User: Which surface of UPF0237 protein RUM_06200 does this antibody Fv cover?

Target: MRAVVTVIGKDNVGILHQVSGICAEYRANVIEVTQSVLQDLFAMIMLVDISAMTTDFAVLSDRMNQLGEELGLSIHTMHEDIFNSMHRI

Starting Fv: VH: EVQLQQSGPELVKPGASVKMSCKASGYSFIVSTMHWVKQKPGQGLEWIGFISLFFDSIKYNEKFKGKATLTSDKSSSTAYMELSSLTSKDSAVYYCARTDIEEPQMDYWGQGTTLTVSS VL: DVLMTQTPLSLPVSLGDQASISCRSSQSLLIRDEVNVLEWYLQKPGQSPKLLIYKASNRASGVPDRFSGSGSGTDFTLKISRVEAEDLGVYYCFQHYSSPLTFGGGTKLEIK

Structure prediction before any mutation:
Amino acid sequence: MRAVVTVIGKDNVGILHQVSGICAEYRANVIEVTQSVLQDLFAMIMLVDISAMTTDFAVLSDRMNQLGEELGLSIHTMHEDIFNSMHRI
Amino acid sequence: EVQLQQSGPELVKPGASVKMSCKASGYSFIVSTMHWVKQKPGQGLEWIGFISLFFDSIKYNEKFKGKATLTSDKSSSTAYMELSSLTSKDSAVYYCARTDIEEPQMDYWGQGTTLTVSS
Amino acid sequence: DVLMTQTPLSLPVSLGDQASISCRSSQSLLIRDEVNVLEWYLQKPGQSPKLLIYKASNRASGVPDRFSGSGSGTDFTLKISRVEAEDLGVYYCFQHYSSPLTFGGGTKLEIK
């Protein structure tokens, strides 16, 4: 069971560390990270294994959204199945 | 503000091809996906396919494989759809609609491009 | 293919009435007992479709609270508590659970 974390906004120091830190707190394992910088836009997509997670998906999602609010970034979490139906083959 | 500006109406002969455009503005094009939707006059909506700009991947409704070809130009923030071997069954309004990496719903739609295939 | 069946095909109402539109999918749209990948769109006459509801029950930005979505799995409902003239048009449900992505056949909301 996997989730996708998306981060969009102006580049910010330590974004990967802070996002992966939340994953570690909930025992969510980071599988893959894809980043892109286009002009002044930072975009990161993180694939996370949530099979061993100690909390509900909604708790992880809310913490990621809260981090986004604190950093002035758009951070969202979705199940991989939803993400793939719209963004990957 | 997010805007999708589609190219103007097309009147074409059977057997020809047409390439229509959808120019995006007001958001980051490369972290999005562009869907294309067909609507025949007085009828419902039919999904054609999408192109993911972040992953450079394309998915087609099987009904439209061989009929529609989706491409993009990231430098101009423009998505394209080419329809080939046109028949009267292809006469319709064609919409582009975008999704965001963060939200999978089609929250912004273009104004539509009317295609008329006339003998 | 996931078949999306909407009822009724046409729904005549008086202004101020409650309206209820049904959408049924040929398979469950529920992912992991948590998320229904179903949306509702409204197409007003002469306009492009506009998103109303996503994840079965979440209103899109700018959508009035008289619109509500409910249901799970295979059975979904869109309700309009007090129909206004600006609500007239064709309503479509849409699934993005599996390819091909499919719309329902539409429900036309019109004045009696």

Model: It covers a face of beta strands and the helical stretch and tail at the C-terminus. Heavy-chain loops reach the strands around Ile8 and Ile45 and surround Met86 and His87, while the light chain gathers around Ile82. Binder residues carry H: or L: for heavy or light, and unprefixed residues are the target's. Numbering is sequential along each chain.

All structures and outcomes come from comparing computer-predicted complexes, not from measurements. Each swap is made on the baseline, the best design so far.

User: What happens in the first trial, H:S57R?

Model: H:Ser57, in CDR-H2, hydrogen-bonds to the His87 backbone. With arginine the design scores about level, so serine stays. The longer side chain lies against Arg88 and bonds to that backbone instead, apparently an even trade.

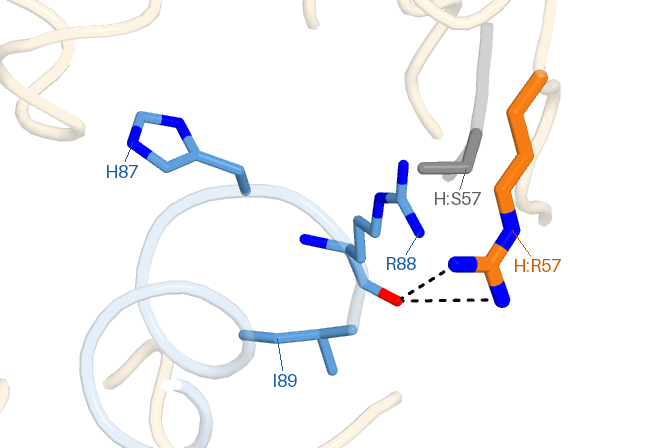
H:S57R near His87, Arg88 and Ile89, with the old side chain gray, the new one orange and target residues blue. Only one of the repeated predictions is pictured each time, with dashes for its possible hydrogen bonds; the discussion ignores those that don't recur across predictions.

User: What about H:F50M?

Model: The ring of H:Phe50, also in CDR-H2, rests on Ser85 and Met86. Predicted binding hardly changes, and the baseline stands. Methionine keeps only Met86, but H:Thr99 now meets Met86 too and L:His96 adds a hydrogen bond to Ser85, which may compensate.

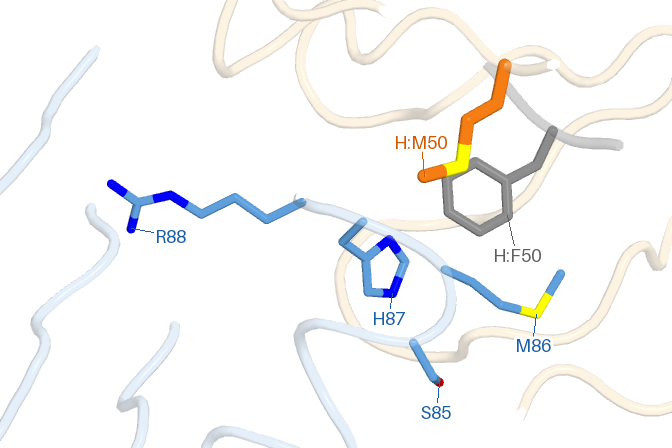
H:F50M beside the target stretch from Ser85 to Arg88.

User: And H:S52N?

Model: H:Ser52 of CDR-H2 touches His87 and hydrogen-bonds to its backbone. The asparagine variant is predicted to bind far more tightly and becomes the baseline. H:Asn52 still touches His87, though without that bond in this model. Nearby, H:Thr33 settles against His87, and H:His35 contacts Met86 and bonds to its backbone, while H:Pro104 leaves Met86. The gain may come from a better fit of the neighbors around this pair.

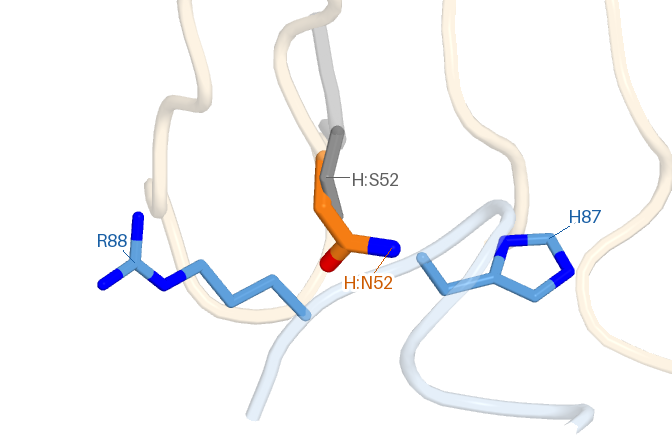
H:S52N with target residues His87 and Arg88.

User: How does H:E102M fare?

Model: H:Glu102, in CDR-H3, hydrogen-bonds to Thr6 and Ser74 and lies against Ile8, Ser74 and His76 on the strands. Methionine underperforms in silico and is dropped. It touches all of these plus Ile75 but makes no hydrogen bonds, and L:Val37 loses Ile82. Covering hydroxyl groups without giving them a partner is probably costly.

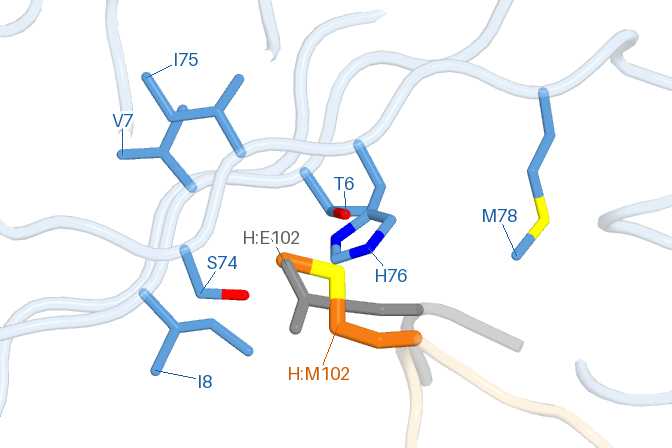
H:E102M among Thr6, Ile8, Ser74, Ile75 and His76.

User: And H:E102Q?

Model: This starts from the same glutamate, bonded to Thr6 and Ser74. Glutamine scores above the baseline and is carried forward. It bonds to both the side chains and backbones of those residues, keeps Ile8 and His76 close, and bonds to His76 through its own backbone. An amide can donate as well as accept hydrogen bonds, which likely suits this patch better than a carboxylate.

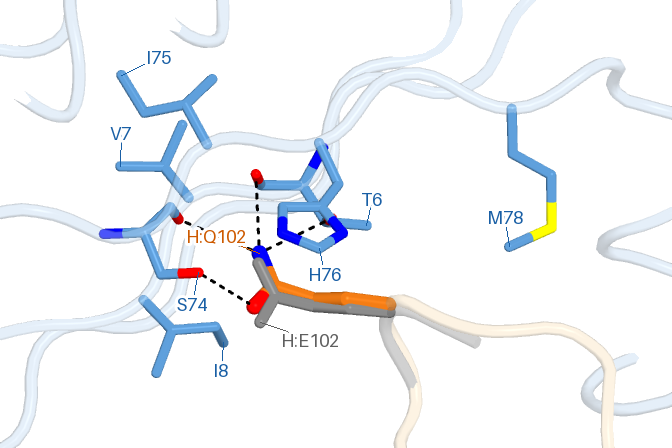
H:E102Q among Thr6, Ile8, Ser74 and His76.

User: What does H:S57N do?

Model: H:Ser57 still bonds to the His87 backbone. The prediction is essentially unchanged, so the swap is not kept. Asparagine preserves the bond and adds contact with Arg88, which seems to be worth little.

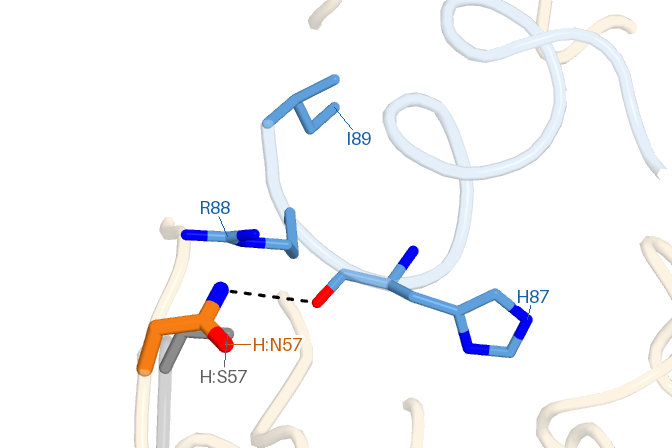
H:S57N next to His87, Arg88 and Ile89.

User: And its neighbor, with H:I58M?

Model: H:Ile58 only grazes Ile89. Methionine ties with the baseline and is set aside. It stays just as peripheral, which may explain the tie, although H:Ser57 loses its bond to His87.

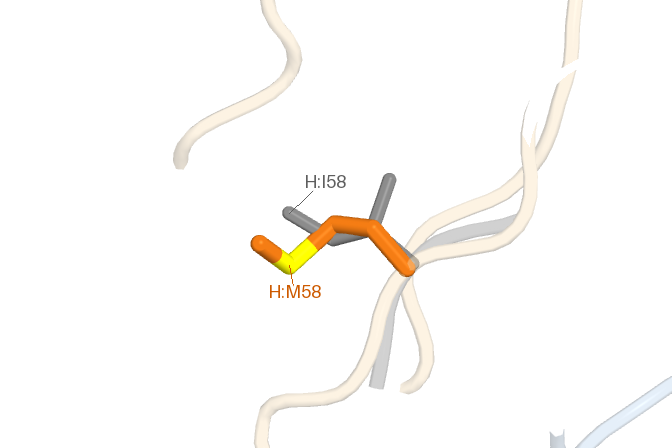
H:I58M, with no target residue near enough to draw.

User: What comes of H:F50W?

Model: In the current baseline, H:Phe50 lies against Met86, His87 and Arg88. Tryptophan is expected to hurt, so phenylalanine stays. The larger ring touches the same residues, while H:Thr99 gains Met86 and H:Thr33 loses its packing against His87. The extra bulk may disturb the fit around that histidine.

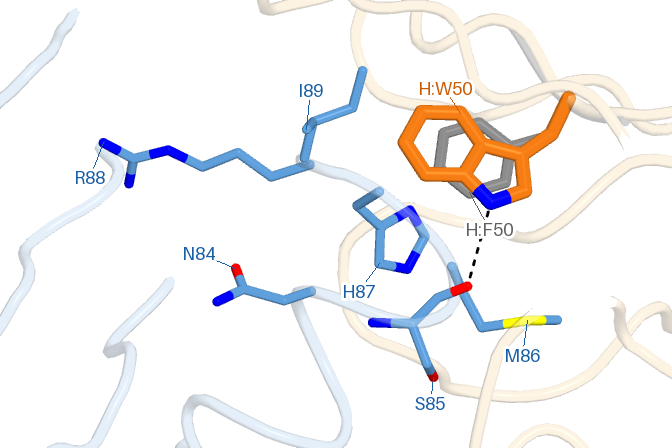
H:F50W along the target stretch from Asn84 to Ile89.

User: How about H:E103S?

Model: H:Glu103, in CDR-H3, hydrogen-bonds to His87 through its own backbone. The serine variant is predicted to bind far more weakly and is discarded. The bond disappears and serine merely brushes Met78 and His87, though H:Pro104 regains Met86. Since the lost bond belongs to the main chain, a shift in the loop is a plausible cause.

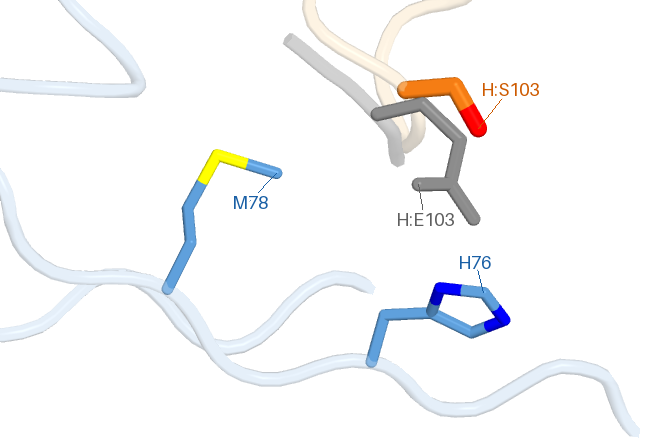
H:E103S with target residues His76 and Met78.

User: And H:E103D?

Model: The starting point is again glutamate with its backbone bond to His87. Aspartate scores below the baseline and is not kept. It loses that bond and only skims Met78. H:Asn52, which in this baseline both touches His87 and bonds to its backbone, lets go, as does H:Ser57. Keeping the charge is evidently not enough, and the shorter side chain may unsettle the arrangement around His87.

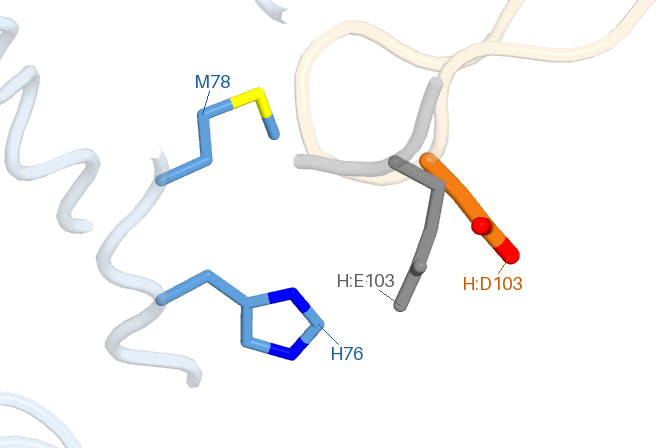
H:E103D near His76 and Met78.

User: What happens with H:F54H?

Model: H:Phe54 of CDR-H2 covers Thr34, Gln35, Ser36, Ala43 and Ile45 on the strands. In silico, histidine underperforms, leaving the baseline as it is. It keeps those contacts and even adds hydrogen bonds to Thr34 and Ser36, while H:Val31 picks up Leu41. The contacts alone don't explain the loss, but burying a polar ring against Ala43 and Ile45 may cost more than the bonds return.

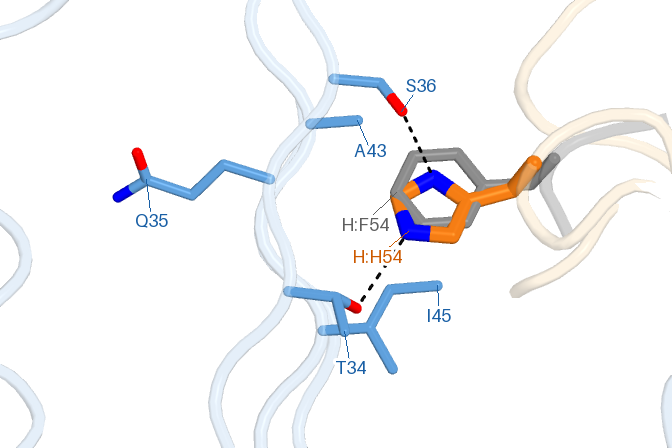
H:F54H over Thr34, Gln35, Ser36, Ala43 and Ile45.

User: What about H:T99N?

Model: H:Thr99, at the start of CDR-H3, sits against His87. Asparagine scores far below the baseline and is dropped. It hardly reaches Met86 or His87. H:Asp100 loses its backbone bond to His87, H:Thr33 its packing there, and H:Phe50 its contact with Arg88, although H:Pro104 gains packing with Met86 and L:Arg32 with Asp81. A more polar side chain without threonine's beta branch probably fits this spot poorly.

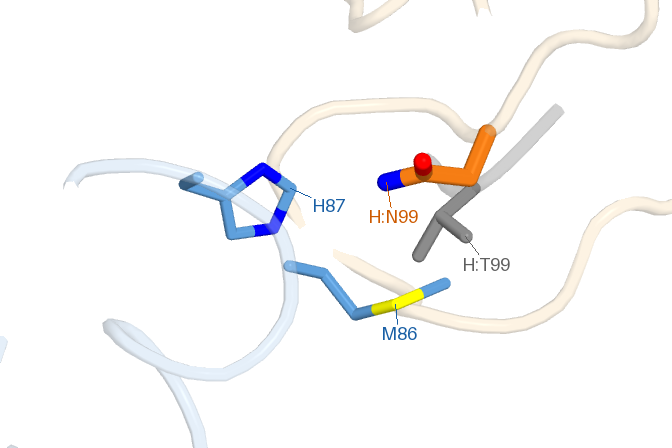
H:T99N beside Met86 and His87.

User: And L:V35Y, on the light chain?

Model: L:Val35, in CDR-L1, touches Ile82. Tyrosine is expected neither to help nor to hurt, so valine remains. The ring also touches Ile82. H:Phe50 gains Ser85 while L:Glu34 loses its hydrogen bond to His79, changes that may cancel.

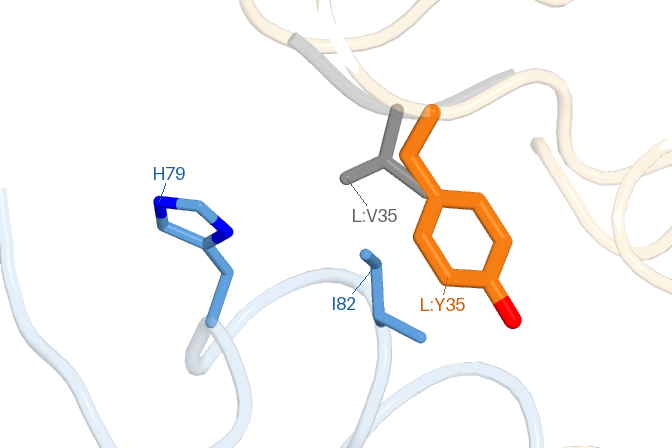
L:V35Y with target residues His79 and Ile82.

User: How does H:T99V fare?

Model: H:Thr99 is still in place against His87. Valine outperforms it in silico and joins the baseline. It keeps His87 and adds Met86. Valine has nearly threonine's shape with a methyl in place of the hydroxyl, so it likely preserves the fit while offering the methionine a nonpolar surface.

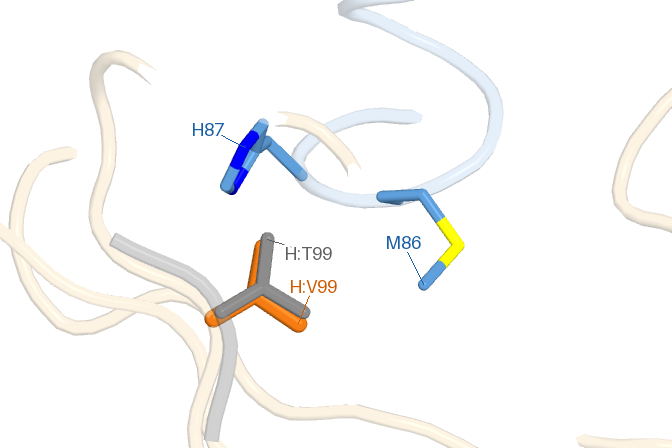
H:T99V beside Met86 and His87.

User: What does H:E103A do?

Model: H:Glu103 retains its backbone bond to His87. Alanine scores on a par with the baseline, and glutamate stays. That bond survives, though H:Gln102 loses its backbone bond to His76. Serine and aspartate, tried on the previous baseline, both lose the His87 bond, so backbone placement seems to matter more here than charge or length.

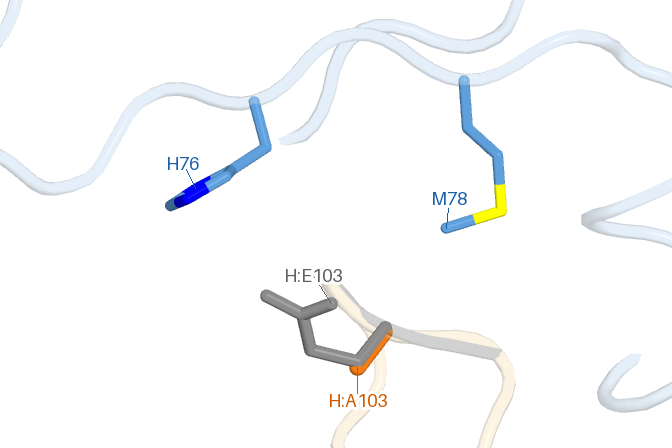
H:E103A near His76 and Met78.

User: And H:I58V?

Model: H:Ile58 has only glancing contact with Ile89. No real change in binding is predicted, and the swap is left out. Valine is equally remote. As with methionine here, H:Ser57 loses its His87 bond, which suggests that bond is dispensable.

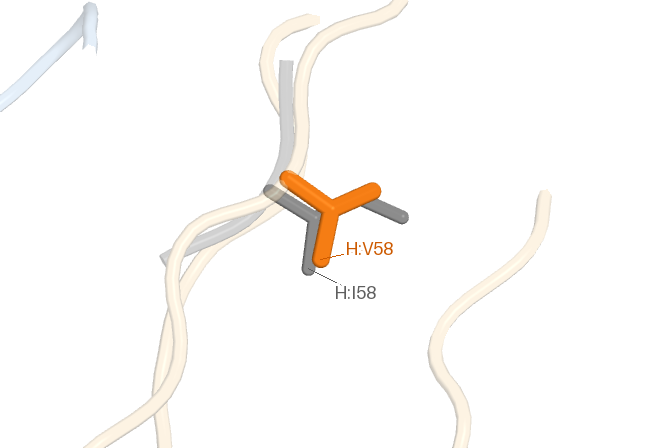
H:I58V, with no target residue within drawing range.

User: What about H:S57T?

Model: The baseline's H:Ser57 bonds to the His87 backbone. Threonine scores about the same and is not adopted. It lacks the bond and only brushes His87 and Arg88, again implying that this position contributes little.

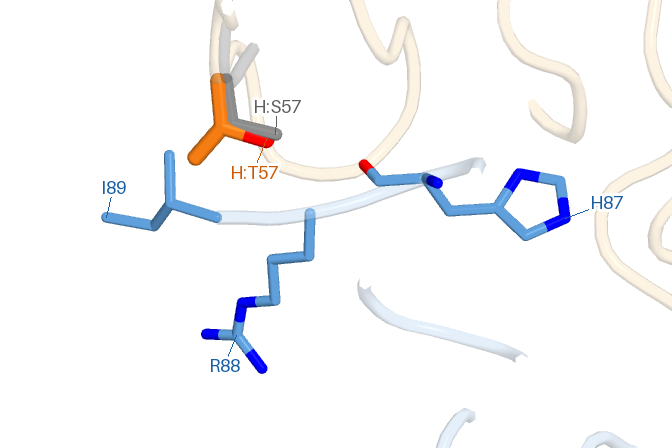
H:S57T next to His87, Arg88 and Ile89.

User: And H:P104I?

Model: H:Pro104, in CDR-H3, rests on Ile82. The designs come out even in silico, so proline stays. Isoleucine reaches Met78 as well as Ile82, but L:Val37 loses Ile82, perhaps offsetting the gain.

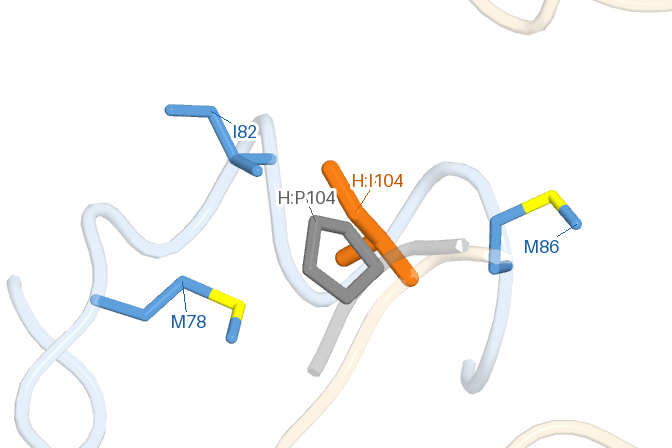
H:P104I among Met78, Ile82 and Met86.

User: Which design is best overall?

Model: The one carrying H:S52N, H:E102Q and H:T99V. It is predicted to bind far more tightly than the starting Fv, and its interface is modelled with confidence.

Final Fv: VH: EVQLQQSGPELVKPGASVKMSCKASGYSFIVSTMHWVKQKPGQGLEWIGFINLFFDSIKYNEKFKGKATLTSDKSSSTAYMELSSLTSKDSAVYYCARVDIQEPQMDYWGQGTTLTVSS VL: DVLMTQTPLSLPVSLGDQASISCRSSQSLLIRDEVNVLEWYLQKPGQSPKLLIYKASNRASGVPDRFSGSGSGTDFTLKISRVEAEDLGVYYCFQHYSSPLTFGGGTKLEIK

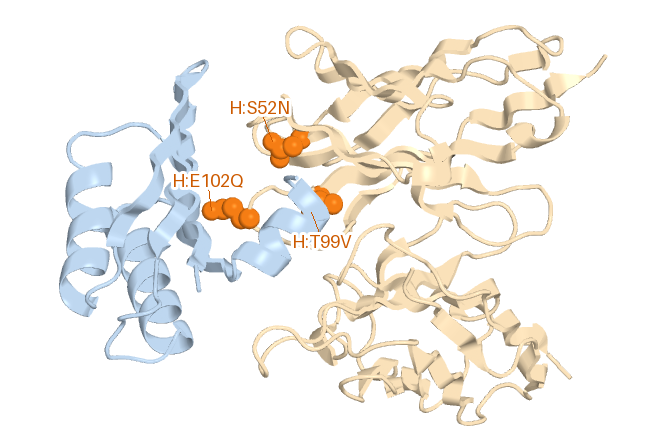
The whole final complex, with the target pale blue, the binder pale orange and side chains that differ from the start as orange spheres.

User: So what does this target want from a binder?

Model: The predictions favor a close fit around Met86 and His87. That means asparagine at H:52, a compact nonpolar valine at H:99, and phenylalanine or methionine at H:50. H:Thr33, H:His35 and L:His96 also line this site, and the CDR-H3 backbone bonds to His87 at H:100 and H:103, where either glutamate or alanine serves at the latter.

On the strands, they favor glutamine at H:102 to hydrogen-bond with Thr6 and Ser74, and a nonpolar ring at H:54 over Ala43 and Ile45. The light chain surrounds Ile82 with hydrophobic side chains and forms a salt bridge from L:Arg32 to Asp81, though no trial tests that bridge. H:57, H:58, H:104 and L:35 tolerate the swaps tried without gaining from them.

The predictions disfavor tryptophan at H:50, histidine at H:54, asparagine at H:99, methionine at H:102, and serine or aspartate at H:103. The largest predicted losses both come with a broken bond between the CDR-H3 backbone and His87, so that arrangement looks like the one most worth protecting.